The target was a DUF2969 family protein from Enterococcus.

Target sequence: MAKKNKDIQVQIQDAQKQVNGKTIEVIQLVIGKKIIGELIPDGKNFQIFVDGNSLGAAKSLDDGIEAVIRNWNLHD

Starting antibody Fv, with heavy (HC) and light (LC) chains each numbered sequentially: VH: QVQLVQSGAEVKKPGASVKVSCKAFGYTYTDYTYHWVRQAPGQGLEWVGWIEPKLNVVRYAQKFQGRVTMTRDTSISTAYMELSRLRSDDTAVYYCARNAGGYLSGPIGYWGQGTMVTVSS VL: DIQMTQSPSSVSASVGDRVTIACQASQSVDDDLNWYQQRPGKAPQLLIYKASSLHSGVPSRFSGSGSGTDFTLTINSLQPEDFATYYCQQVRYYPLTFGGGTKLEIK

The predicted pose of the binder on its target:
Amino acid sequence: MAKKNKDIQVQIQDAQKQVNGKTIEVIQLVIGKKIIGELIPDGKNFQIFVDGNSLGAAKSLDDGIEAVIRNWNLHD
Amino acid sequence: QVQLVQSGAEVKKPGASVKVSCKAFGYTYTDYTYHWVRQAPGQGLEWVGWIEPKLNVVRYAQKFQGRVTMTRDTSISTAYMELSRLRSDDTAVYYCARNAGGYLSGPIGYWGQGTMVTVSS
Amino acid sequence: DIQMTQSPSSVSASVGDRVTIACQASQSVDDDLNWYQQRPGKAPQLLIYKASSLHSGVPSRFSGSGSGTDFTLTINSLQPEDFATYYCQQVRYYPLTFGGGTKLEIK
């Protein structure tokens, strides 16, 4: 079966986006050149976005990363 | 006991690449995050990045983005750091280190012996 | 990047002295600050995490305090093995930046 997760590297990078004239900080999860998900800090939580759709919030960066990777594996 | 053993010293010319290895002993390799930290001669510590080997997730300091690649081989409990397009100010001791506890943000608790990389014409 | 400023850059002291070392962040890092000891020719060793928690096996003569931007490492009753360089590191924002170090020398 596919071993996509074991062999594929996810890179976390910081970016800034302009949303309605405001600069927000975004944590991007990237495979190659493709952003597979984004996390936006919101207090102690992180809002999770994949392809522009909210997947809810994570209580930690670690949980947010795992949620994005799980979503990518389910839709590979 | 926890132990991290790094590859030997390297001498490189500007423009070359170097790949440093870091082999872990005495514990379950994939349960921890591995940092790379460098120290130029007579200078302080500089964080390069980390790799989380279970999920194969990396994060690099922006300064090294595009020049550094961190990989791992979980079958031999080994992390690697490759730095390309070397220049003289990359001369440093490169440490690998494992977090002491916690996940990605846990403190760095166990350090390898360091690998001296010298970049000179 | 968060700049971490340590002071003093060096200090001379005698065995038995009480020494304090300061670390200042360019913006608040809450309590996400670690302290490391590096003896000459050796790799760093973790002393303190979360500003004030002693790492396992670290002698109780070491203590840390502070939050936000101002942090202090204190060594009570200095021992011969404590002559080393000390680094703070903030771990709230990436990149995870270290202070410039404080060298503790024997008088």
């Amino acid at each position: 079966m596919a071993k996509k997760n074991k062999d594929i590297q996810v890179q976390i990078q910081d970016a800034q986006k302009q949303v309605n004239g405001k600069t927000i900080e975004v944590i991007q999860l990237v495979i190659g050149k493709k952003i597979i998900g984004e996390l936006i800090p919101d207090g102690k939580n992180f809002q999770i976005f994949v392809d522009g759709n909210s997947l809810g919030a994570a209580k930690s960066l670690d949980d947010g990363i795992e949620a994005v990777i799980r979503n990518w594996n389910l839709h590979d | 006991q926890v132990q991290l053993v790094q590859s030997g010293a390297e001498v490189k010319k500007p423009g070359a690449s170097v790949k440093v290895s870091c082999k872990a002993f005495g514990y379950t390799y994939t349960d921890y995050t591995y940092h790379w930290v460098r120290q130029a001669p007579g200078q302080g510590l500089e964080w390069v990045g980390w790799i989380e080997p279970k999920l194969n997730v990396v994060r690099y300091a922006q300064k090294f983005q595009g020049r550094v690649t961190m990989t791992r081989d979980t079958s031999i409990s080994t992390a690697y750091m490759e730095l390309s397009r070397l220049r003289s100010d990359d001369t440093a001791v490169y440490y690998c280190a494992r977090n002491a506890g916690g996940y990605l943000s846990g403190p760095i608790g166990y350090w390898g012996q360091g690998t001296m990389v010298t970049v000179s014409s | 990047d968060i700049q971490m400023t340590q002071s003093p850059s060096s200090v001379s002291a005698s065995v038995g002295d009480r020494v304090t070392i300061a670390c200042q962040a360019s913006q608040s890092v809450d309590d996400d600050l670690n302290w490391y000891q590096q003896r000459p020719g050796k790799a760093p060793q973790l002393l303190i995490y979360k500003a004030s928690s002693l790492h396992s096996g670290v002698p109780s003569r070491f203590s840390g305090s502070g939050s936000g931007t101002d942090f202090t490492l204190t060594i009570n009753s200095l021992q011969p093995e404590d002559f080393a360089t000390y680094y703070c590191q903030q771990v709230r924002y990436y990149p995870l930046t270290f202070g410039g170090g404080t060298k503790l020398e024997i008088k």

Every structure and binding verdict here came from computed predictions of the interface, not from measurement.

## Variant 1: HC 55 and 57

We began with HC p.Leu55Val and p.Val57Trp, and predicted affinity was severely compromised. In CDR-H2, HC Leu55 had rested against the target's helical Glu66 and Ile69, and HC Val57 against its strand residue Ile12. The variant could not be placed reliably, so we had no new contacts to interpret.

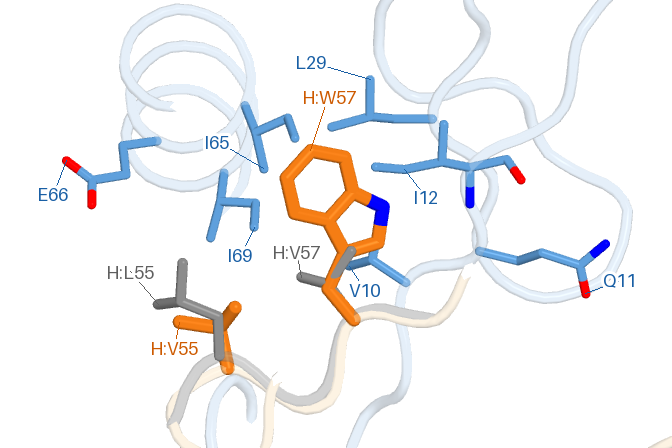
HC p.Leu55Val and p.Val57Trp, laid onto the earlier pose near target Ile12, Glu66 and Ile69, with old side chains gray, new ones orange and target residues blue. These views use one predicted model apiece and draw its polar contacts as dashes; the discussion ignores those that don't recur across predictions.

## Variant 2: HC 57 and 59

With HC p.Val57Trp and p.Arg59Tyr, binding was expected to be much poorer. The tryptophan left target Ile12 for Val10, Ile65 and Ile69. The tyrosine traded a salt bridge to target Asp14 for a hydrogen bond, and HC Gln65 lost its bond to target Gln11. Contacts appeared elsewhere, but the added bulk or missing charge may have outweighed them.

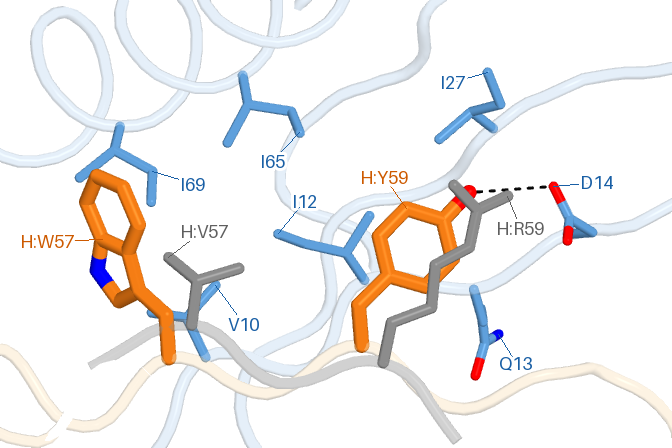
HC p.Val57Trp and p.Arg59Tyr beside target Val10, Ile12, Asp14 and Ile65.

## Variant 3: HC 104 and 105

In CDR-H3, HC p.Leu104Ile and p.Ser105Thr were predicted to favor complex formation. The isoleucine kept leucine's packing against target Asp62 and added a backbone hydrogen bond to it, while HC 105 made no lasting contact before or after. Both newcomers branch at the beta carbon, which may have steadied the loop. This became the running best.

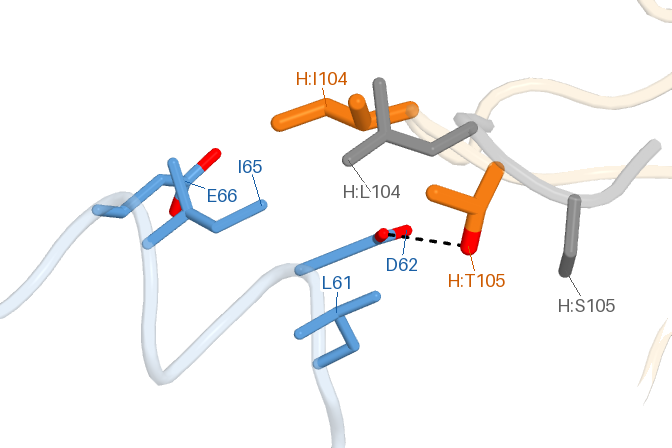
HC p.Leu104Ile and p.Ser105Thr near target Leu61, Asp62, Ile65 and Glu66.

## Variant 4: HC 29 and 102

The modelled affinity of HC p.Tyr29Phe with p.Gly102Tyr came out ahead of the running best. HC 29 stayed out of the interface, and HC Tyr102 only grazed target Asp62, but HC Thr105 now packed against target Leu61. Perhaps replacing a flexible glycine helped position the loop, though neither change was tested alone. Both were carried forward.

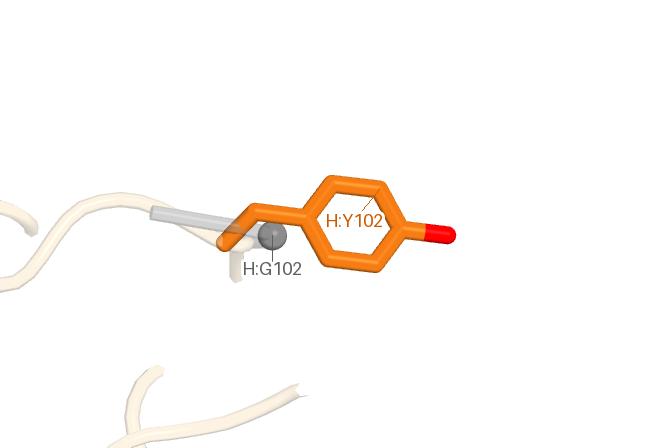
HC p.Gly102Tyr, with no target residue near enough to draw.

## Variant 5: HC 51 and 57

For HC p.Ile51Gln with p.Val57Ile, predicted affinity was compromised. HC 57 kept target Ile12 but exchanged Ile65 for Ile69, and HC Thr105 let go of target Leu61. HC 51 merely brushed target Gln9 either way, so any cost of the polar glutamine may have arisen within the antibody. Neither change was kept.

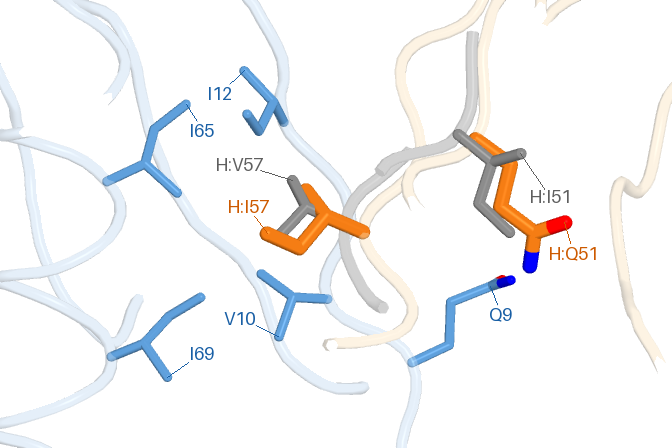
HC p.Ile51Gln and p.Val57Ile with target Gln9, Ile12, Ile65 and Ile69.

## Variant 6: HC 59 and 103

Once HC p.Arg59Asn and p.Tyr103Arg were made, much poorer binding was expected. HC Tyr103 had simply leaned on target Asp62; arginine added salt bridges to target Asp62 and Asp63 and a hydrogen bond to Ser60. Meanwhile, HC Asn59 still touched target Ile12 but lacked the bridge to Asp14. One reading was that new charge pairs on the helix could not replace the one on the strand.

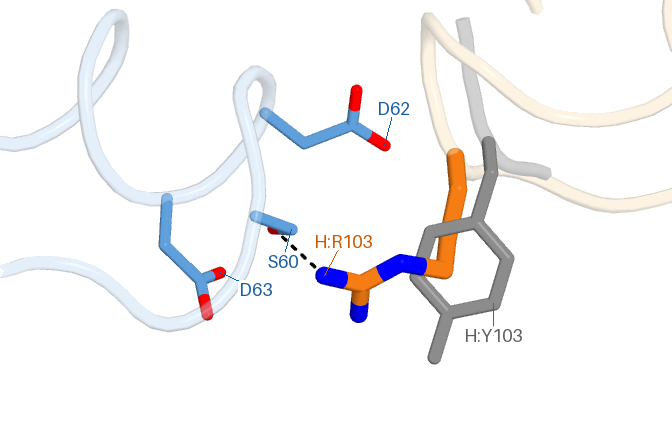
HC p.Tyr103Arg beside target Ser60, Asp62 and Asp63.

## Variant 7: HC 104 and 105

HC p.Ile104Leu and p.Thr105Gly were predicted to strongly disfavor complex formation. Leucine still lay against target Asp62, but without the backbone hydrogen bond, and glycine gave up threonine's contact with target Leu61. As in variant 3, the result suggested that the beta-branched pair held this loop in a useful shape.

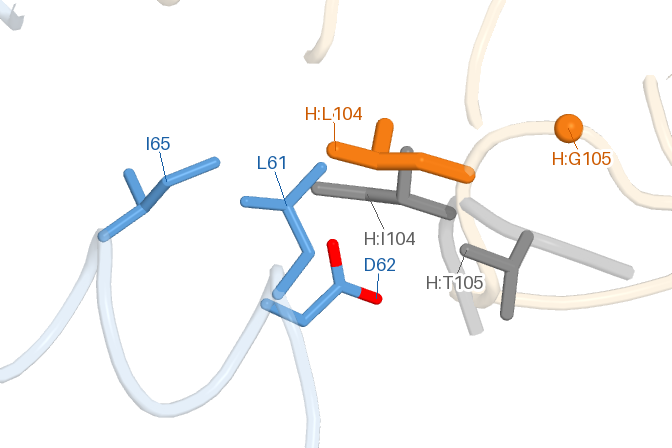
HC p.Ile104Leu and p.Thr105Gly near target Leu61, Asp62 and Ile65.

## Variant 8: HC 50 and 55

In computed affinity, HC p.Trp50Tyr with p.Leu55Ile fell far behind the running best. The broad ring of HC Trp50 had packed against target Ile12, which the smaller tyrosine scarcely reached. HC 55 retained target Ile69. Reduced hydrophobic cover was a plausible cause, although the altered branching at HC 55 could also have mattered.

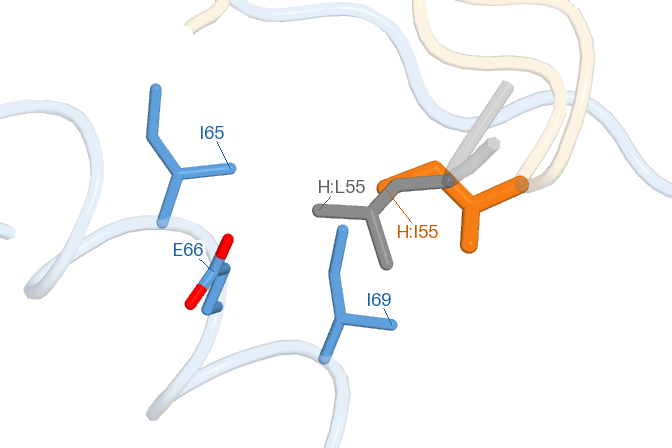
HC p.Leu55Ile alongside target Ile65, Glu66 and Ile69.

## Variant 9: HC 55 and 57

Next came HC p.Leu55Tyr and p.Val57Met, for which predicted affinity was badly compromised. The tyrosine kept target Ile69, while the methionine abandoned target Ile12 and lay against Val10, Ile65 and Ile69, much as tryptophan had. HC Tyr103 also picked up target Glu66. The larger side chains apparently touched more without fitting better.

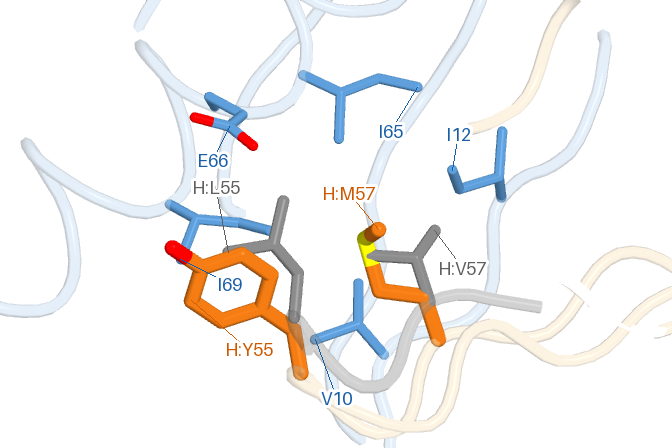
HC p.Leu55Tyr and p.Val57Met among target Val10, Ile12, Ile65 and Ile69.

## Variant 10: HC 51 and 55

With HC p.Ile51Leu and p.Leu55Val, binding was expected to be far weaker. Locally, little differed: HC 51 still skimmed target Gln9, and HC 55 still met target Ile69. However, HC Asn56 lost a hydrogen bond to the backbone of target Asp7, and HC Thr105 lost target Leu61, hinting at a shift in how the loops sat.

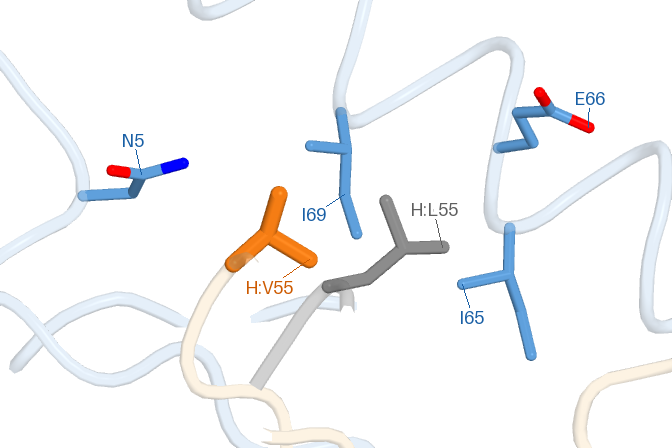
HC p.Leu55Val near target Ile65, Glu66 and Ile69.

## Variant 11: HC 51 and 57

HC p.Ile51Leu with p.Val57Leu was predicted to weigh heavily against complex formation. HC 51 remained marginal to target Gln9, while HC Leu57 left target Ile12 to sit against Val10, Ile65 and Ile69. HC Thr105 again lost target Leu61. Tryptophan, methionine and now leucine had all slipped off Ile12, suggesting a site suited to compact valine, though each came with another change.

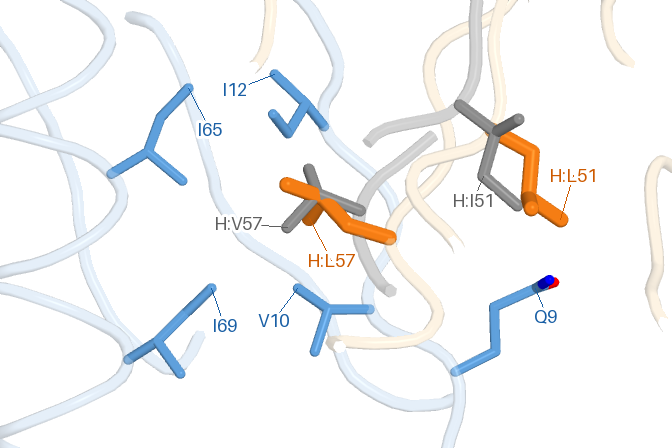
HC p.Ile51Leu and p.Val57Leu with target Gln9, Val10, Ile12, Ile65 and Ile69.

## Variant 12: HC 56 and 59

The modelled affinity of HC p.Asn56Leu with p.Arg59Gln trailed the running best by a wide margin. HC Asn56 had hydrogen-bonded to target Asp7, Gln9 and Val10, and HC Arg59 had paired with target Asp14. No trustworthy pose emerged, so we could only reason from chemistry: leucine's side chain cannot form hydrogen bonds, and glutamine has no charge. Variant 4 remained the running best.

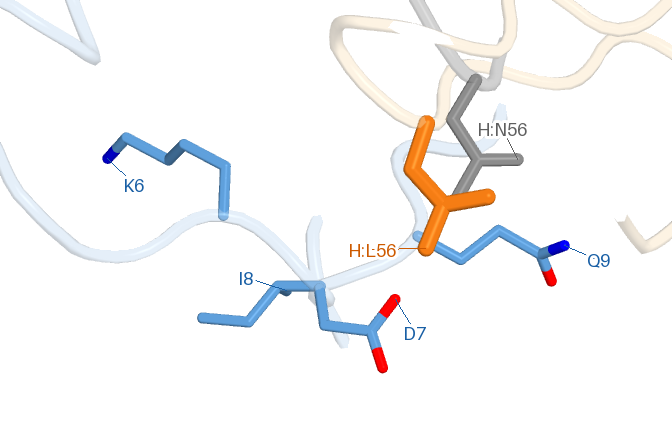
HC p.Asn56Leu beside target Lys6, Asp7, Ile8 and Gln9.

## Variant 13: HC 103 and LC 91

For HC p.Tyr103Ser with LC p.Val91Asp, predicted affinity improved. Serine only brushed target Asp62, where tyrosine had packed, and LC 91 had no stable target contact in either form, so their own contacts did not explain the gain. The loop may have settled differently, since in this design HC Ile104 also reached target Ile65 and Glu66, and HC Thr105 hydrogen-bonded to target Asp62. Both changes joined the running best.

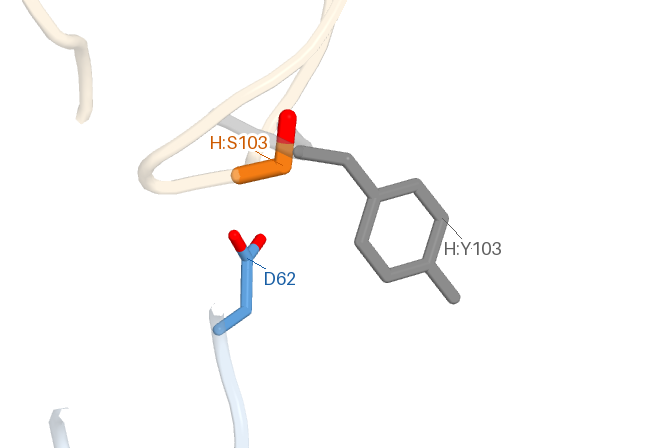
HC p.Tyr103Ser next to target Asp62.

## Variant 14: HC 103 and 104

With HC p.Ser103Thr and p.Ile104Arg, binding was expected to be much poorer. HC 103 lost its faint touch on target Asp62. The arginine formed salt bridges with target Asp62 and Glu66 but surrendered isoleucine's packing against Ile65 and Glu66 and its backbone bond to Asp62. Even on this acidic helix, shape seemed to matter more than opposite charge.

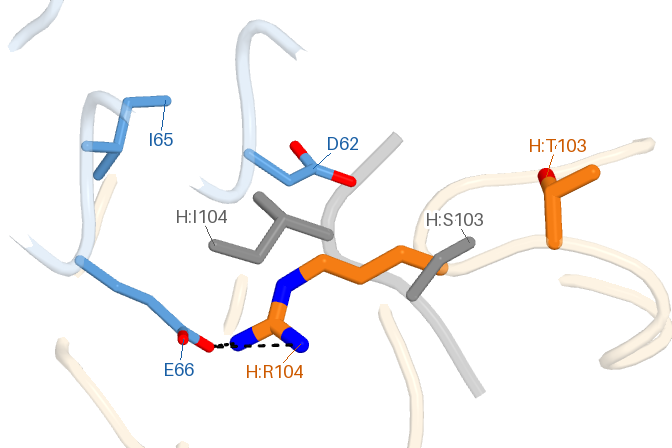
HC p.Ser103Thr and p.Ile104Arg near target Asp62, Ile65 and Glu66.

## Variant 15: HC 57 and 105

HC p.Val57Ile and p.Thr105Val were predicted to disfavor complex formation. The isoleucine held target Ile12 and added Ile69. HC Val105 kept the backbone bond to target Asp62 but lost the other hydrogen bond and the packing against Leu61. Valine resembles threonine with a methyl in place of the hydroxyl, so that group may have mattered, as may the extra bulk at HC 57. Neither change was kept.

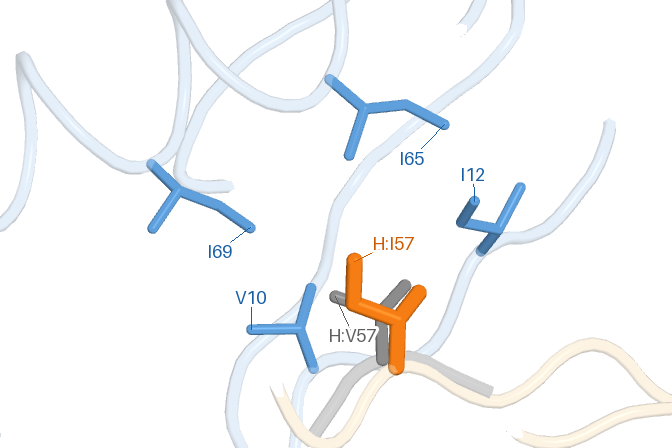
HC p.Val57Ile among target Val10, Ile12, Ile65 and Ile69.

## What the predictions favored

The best design overall was variant 13, predicted to bind far better than the start. It carried HC p.Tyr29Phe, p.Gly102Tyr, p.Tyr103Ser, p.Leu104Ile and p.Ser105Thr, together with LC p.Val91Asp.

Final sequence: VH: QVQLVQSGAEVKKPGASVKVSCKAFGYTFTDYTYHWVRQAPGQGLEWVGWIEPKLNVVRYAQKFQGRVTMTRDTSISTAYMELSRLRSDDTAVYYCARNAGYSITGPIGYWGQGTMVTVSS VL: DIQMTQSPSSVSASVGDRVTIACQASQSVDDDLNWYQQRPGKAPQLLIYKASSLHSGVPSRFSGSGSGTDFTLTINSLQPEDFATYYCQQDRYYPLTFGGGTKLEIK

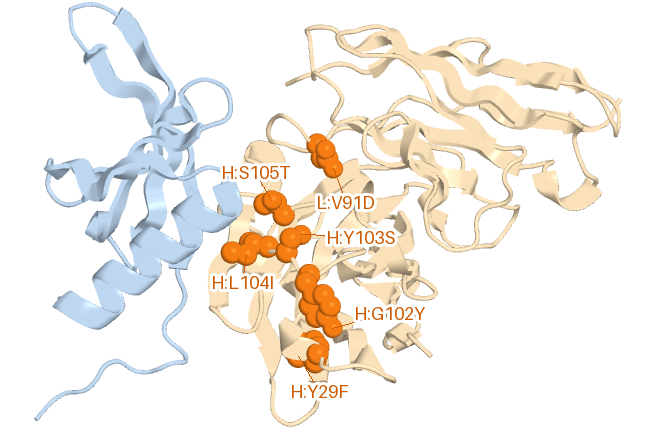
The whole final complex, with the target pale blue, the binder pale orange and side chains that differ from the start as orange spheres.

So what did this target want? Along its strand, the predictions favored the starting CDR-H2. HC Asn56 and Val58 paired backbone to backbone with the stretch from target Val10 to Ile12, and HC Asn56 also bonded to target Gln9. The preferred side chains were a broad aromatic at HC 50 and compact valine at HC 57 against target Ile12, leucine at HC 55 against target Ile69, and positively charged arginine at HC 59 opposite target Asp14. Framework residues HC Tyr60, Gln65, Met70 and Arg72 extended that surface across target Gln11, Gln9 and Asp7.

Along the helix, the predictions favored beta-branched residues: hydrophobic isoleucine at HC 104 and hydroxyl-bearing threonine at HC 105, both bonded to target Asp62. Because changes always came in pairs, each single-position preference remained an inference. With that caution, the predictions argued against enlarging HC 57, replacing HC Trp50, Ile51, Leu55 or Asn56, removing the charge at HC 59, or trading close packing in CDR-H3 for extra salt bridges.